# Redesigning a minibinder against a MarR family regulator

The target was a MarR family winged helix-turn-helix transcriptional regulator from Microbacterium sp.

Target sequence: MKMDAATVTATDETAIRFTLVVERLVRHLRAVASADGMSTTASSVLARLRDSGPQRITVLARSEGVSQPALTQLADRLVTEGYAVRVSSPDDGRVVLVDVTAHGLAALEQRHHDRVARLDALVAGLGDDDRAALEAALPALERLVDIAAARK

Starting minibinder: SEEKKRKIEEELKKIVKKMSKIKLSLEAKKAFLELIQLLHKYIEKKGKEREEILKKMKELLKKGEKIFSEESEEARELFEEFKELVKKA

All structures and binding effects here were computed, not measured, and would need confirming by experiment.

## L26K

L26K left predicted binding about level with that of the starting sequence, the first template. Leu26, in the binder's second helix, had rested against target His113, whereas lysine found no stable partner. That contact seemed to contribute little at this stage, and leucine stayed.

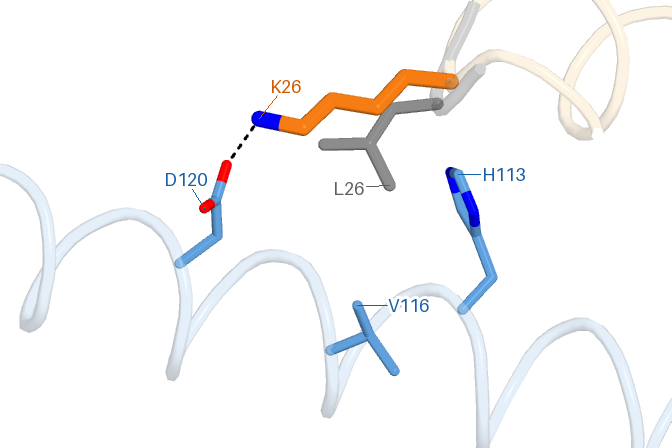
L26K near target His113, Val116 and Asp120, with the old side chain gray, the new one orange and target residues blue. In every panel, a dashed line is a polar contact in that particular model; the text follows the consensus of the predictions, so the two can differ.

## L33Y

L33Y was predicted to weaken binding and was dropped. Leu33, also in the second helix, had nestled against Ala106, Glu109, Gln110 and His113 along a target helix. The tyrosine design could not be placed reliably, so its contacts were unknown, but a rigid ring may have been too bulky here.

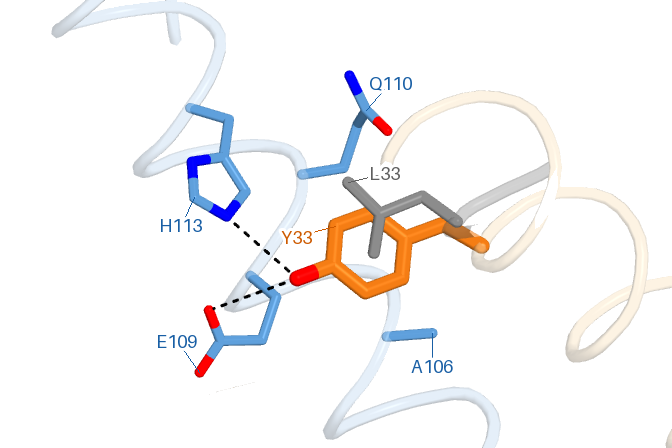
L33Y beside target Ala106, Glu109, Gln110 and His113.

## I36V

Predicted binding was essentially unchanged by I36V. Ile36, in the second helix, had only grazed target Ala106. The smaller valine settled against it, but binder Met19 lost target Glu109 and binder Leu26 lost His113. Gains and losses may have canceled, and the template kept isoleucine.

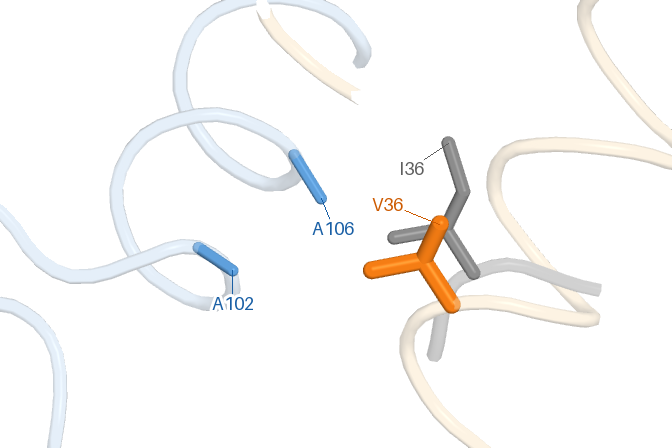
I36V with target Ala102 and Ala106.

## K13Q

The K13Q design scored below the template. Lys13, in the first helix, had formed a salt bridge with target Asp99, hydrogen-bonded to the Val100 backbone and lain along Thr101, Ala102 and Leu105. Glutamine gave no dependable model of the complex. Being shorter and neutral, it probably could not replace lysine's reach and charge, and it was discarded.

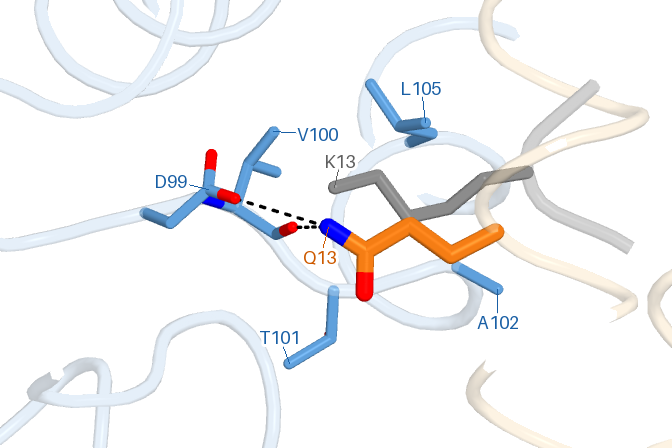
K13Q near target Asp99, Val100, Thr101, Ala102 and Leu105.

## K29Y

K29Y made little difference to predicted binding. Lys29, in the second helix, had formed a salt bridge with target Glu109. Tyrosine instead hydrogen-bonded to that residue's backbone and leaned on His113, apparently an even trade. The template did not change.

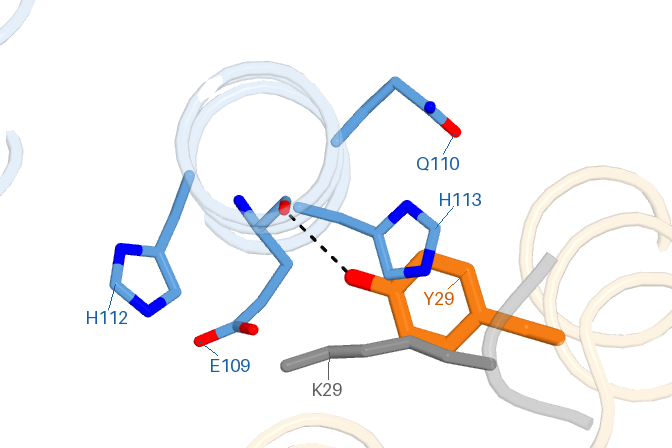
K29Y among target Glu109, Gln110, His112 and His113.

## K29E

K29E was predicted to strengthen binding. The charge reversal removed the salt bridge and put a negative group near target Glu109, normally an unfavorable pairing. However, Glu29 lay against target His113 and formed a hydrogen bond with it. Since tyrosine had touched His113 without a gain, this bond may have been the useful feature. The design became the template.

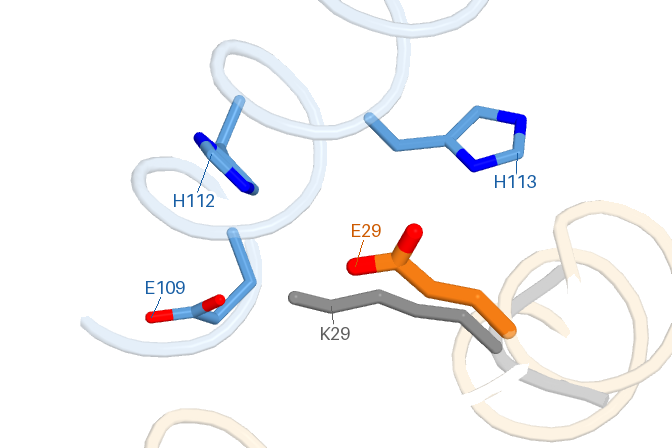
K29E with target Glu109, His112 and His113.

## L26I

With L26I, predicted binding was weaker. In the new template, binder Leu26 reached target Val116 and Asp120 as well as His113. The isoleucine design yielded no trustworthy arrangement. Isoleucine is similarly hydrophobic but branches closer to the backbone, so shape may have mattered. Leucine was retained.

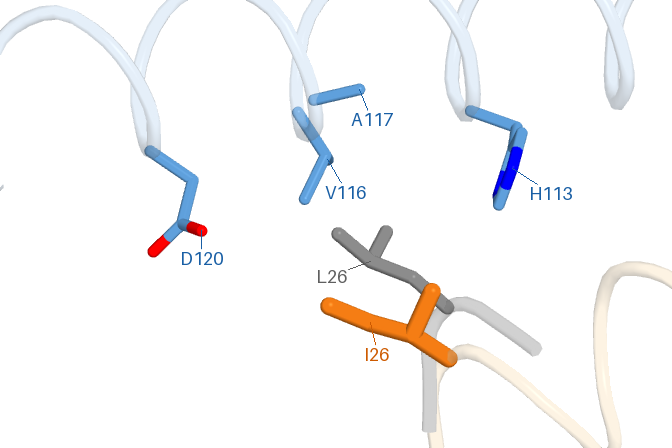
L26I facing target His113, Val116, Ala117 and Asp120.

## L26R

L26R was predicted to diminish binding and was set aside. Arginine gave up leucine's contacts with target His113, Val116 and Asp120 and merely brushed Ala117, forming no salt bridge with the aspartate.

Elsewhere, binder Glu9 and His40 gained contact with target Thr101, and binder Gln37 with His103, while binder Lys17 left Leu105 and Leu33 left His113. The binder seemed to have shifted toward the Thr101 end of the site without making up its losses.

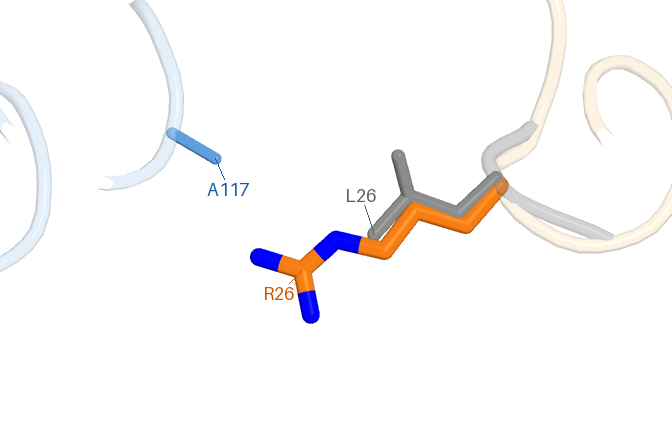
L26R near target Ala117, with the old binder laid onto the new pose.

## I36Q

The I36Q design scored far below the template and was rejected. Binder Ile36 had hardly reached target Ala106, and the glutamine complex was too uncertain to interpret, so contacts did not explain the drop. As valine had been tolerated earlier, the position may need a nonpolar side chain, perhaps to support the binder's own fold.

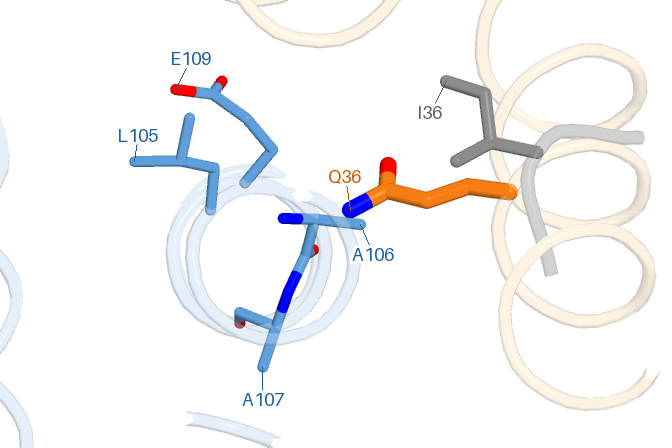
I36Q near target Leu105, Ala106, Ala107 and Glu109, with the variant laid onto the earlier design's pose.

## L33F

Predicted binding was weaker with L33F. In this template, binder Leu33 sat against target Glu109, Gln110 and His113, while phenylalanine left the binder's placement uncertain. The echo of L33Y suggested that the ring itself, more than tyrosine's hydroxyl, fitted poorly. Leucine remained.

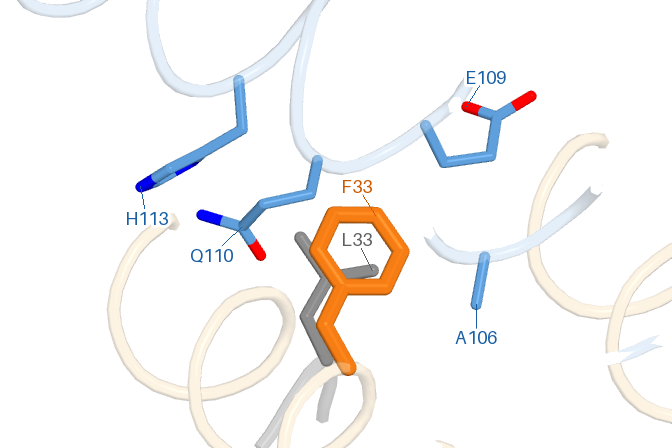
L33F beside target Ala106, Glu109, Gln110 and His113.

## V16I

V16I was predicted to boost binding greatly. Val16, in the first helix, had touched only target Leu105. Isoleucine kept that contact and extended to Ala102 and Ala106. Small alanine side chains leave room on a helix surface, and the added carbon probably filled this nonpolar hollow. The substitution joined K29E in the template.

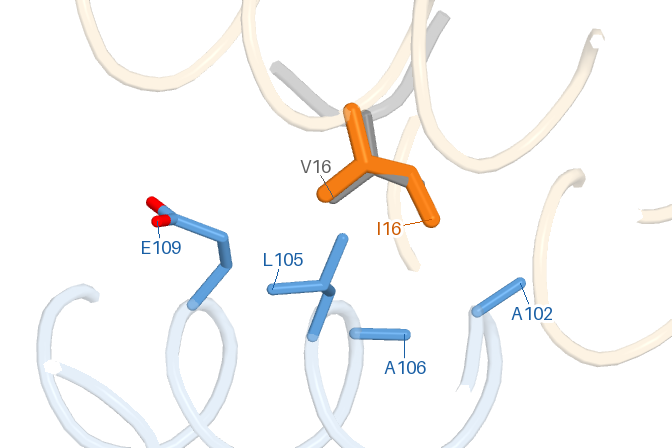
V16I with target Ala102, Leu105, Ala106 and Glu109.

## E9D

The E9D design scored above the template. Glu9, in the first helix, had touched target Ala102 and hydrogen-bonded to its backbone. Aspartate preserved the bond but rested against the loop residue Thr101 instead. Ala102 begins a helix, where exposed backbone NH groups welcome a carboxylate, and the shorter side chain may have capped it more neatly. Asp9 was carried forward.

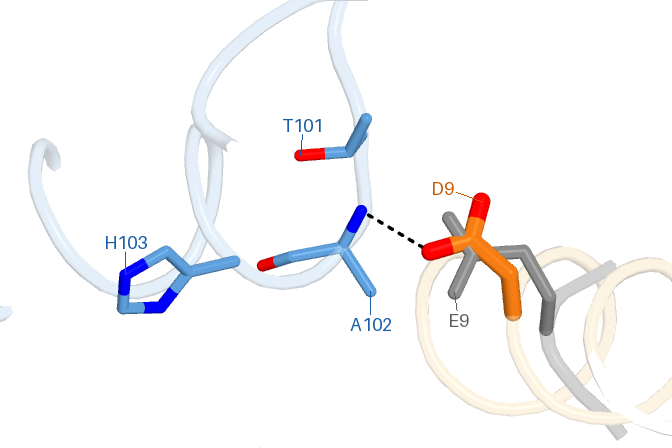
E9D near target Thr101, Ala102 and His103.

## D9N

D9N was predicted to weaken binding. Asparagine resembles aspartate in size but is neutral, and it lost both the bond to target Ala102 and the contact with Thr101, only skimming Ala102. Binder Leu26 also lost a contact it had acquired with target Ala117. The helix tip apparently preferred a charged acceptor, and aspartate stayed.

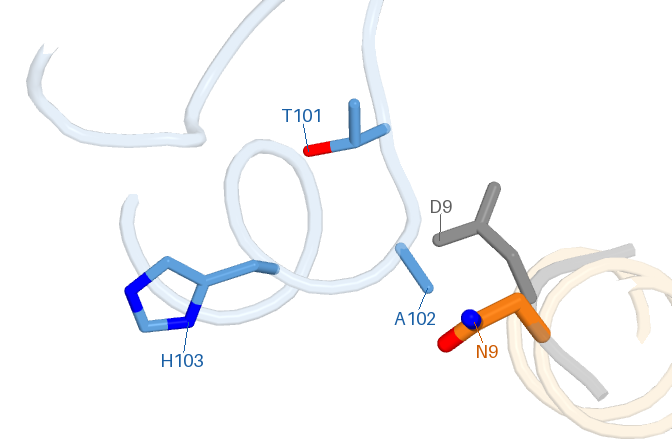
D9N near target Thr101, Ala102 and His103.

## L26P

Predicted binding was much weaker with L26P. Binder Leu26 had covered target His113, Val116, Ala117 and Asp120, whereas proline made no lasting contact. Proline lacks both leucine's reach and a backbone NH, so it may also have disturbed the second helix. It was not adopted.

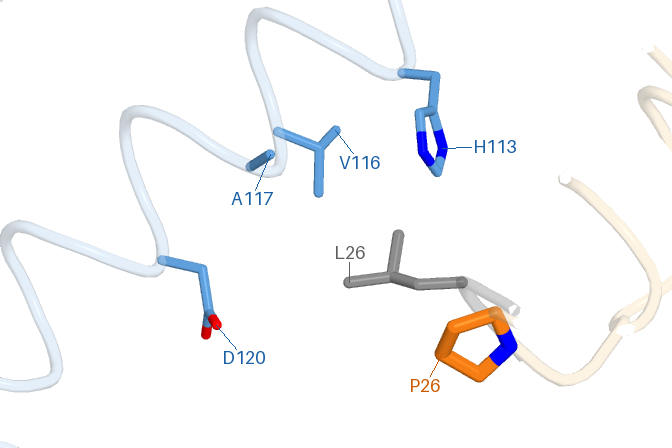
L26P facing target His113, Val116, Ala117 and Asp120.

## H40F

The H40F design scored about the same as the template. His40, in the second helix, had touched target His103, and phenylalanine added Ala102 and Ala106. Meanwhile, binder Asp9 lost target Thr101 and binder Leu26 lost Ala117, possibly offsetting the broader local contact. Histidine was kept.

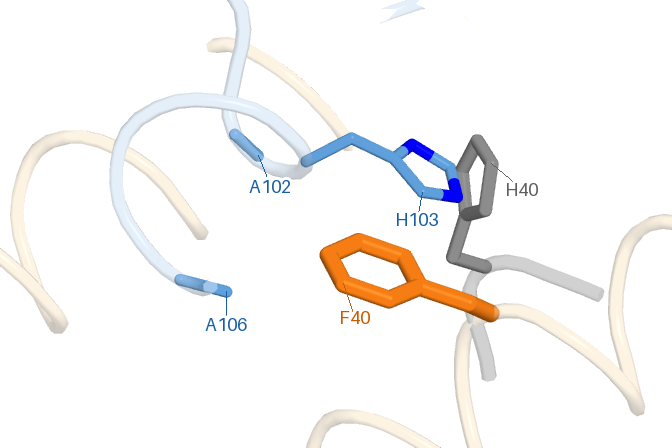
H40F with target Ala102, His103 and Ala106.

## L33M

L33M was predicted to diminish binding sharply. Methionine kept leucine's contacts with target Glu109 and Gln110 but exchanged His113 for Ala106, and binder Leu26 came away from His113, Val116 and Ala117. Together with the aromatic designs, this suggested that leucine's particular shape seated the second helix. The template kept Leu33.

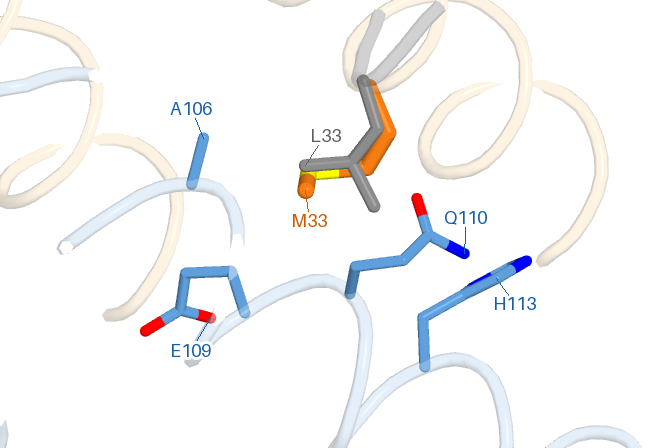
L33M beside target Ala106, Glu109, Gln110 and His113.

## D9H

The D9H design scored below the template and was not kept. Histidine retained aspartate's contact with target Thr101 and its bond to the Ala102 backbone, and also lay against Ala102. However, binder Met19 lost target Glu109 and binder Leu26 lost Ala117. As with asparagine, the missing negative charge may have mattered, even though the hydrogen bond survived here.

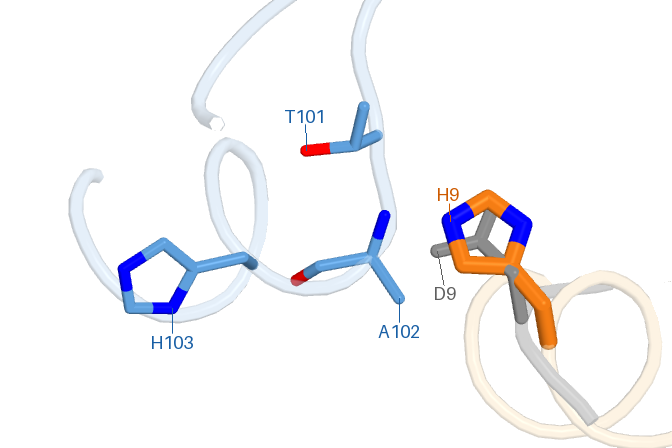
D9H near target Thr101, Ala102 and His103.

## The final design

The best design carried E9D/V16I/K29E. Its interface was modelled with confidence, and its predicted binding was much stronger than that of the starting minibinder.

Final sequence: SEEKKRKIDEELKKIIKKMSKIKLSLEAEKAFLELIQLLHKYIEKKGKEREEILKKMKELLKKGEKIFSEESEEARELFEEFKELVKKA

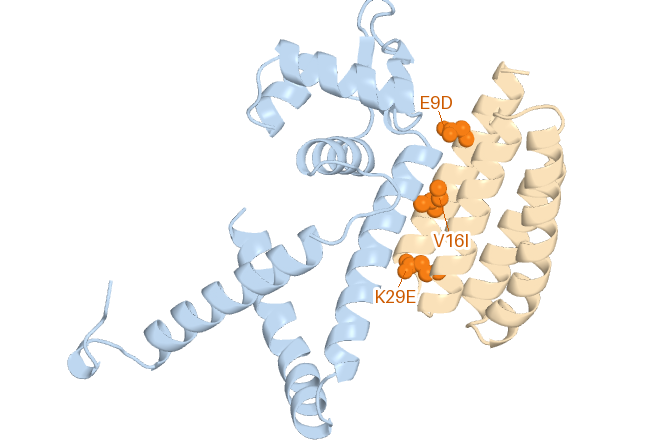
The whole final complex, with the target pale blue, the binder pale orange and the side chains that differ from the start as orange spheres.

## What this target wants

On the binder's first helix, the predictions favor a short acidic side chain at position 9 for the target's Ala102 backbone, lysine at 13 to reach Asp99 and Val100, and isoleucine at 16 to fill the space by Ala102, Leu105 and Ala106. Binder Leu12, Lys17 and Met19 add contacts but were never varied.

On the second helix, they favor engaging target His113 through Leu26, Glu29 and Leu33, even at the cost of a salt bridge to Glu109. Position 36 appears to need a nonpolar residue, while position 40 accepts histidine or phenylalanine beside target His103.

The predictions argue against asparagine or histidine at binder position 9, glutamine at 13 or 36, and aromatic rings or methionine at 33. With Glu29 present, they also disfavor isoleucine, arginine and proline at 26. A new local contact is best judged alongside what the rest of the interface gives up.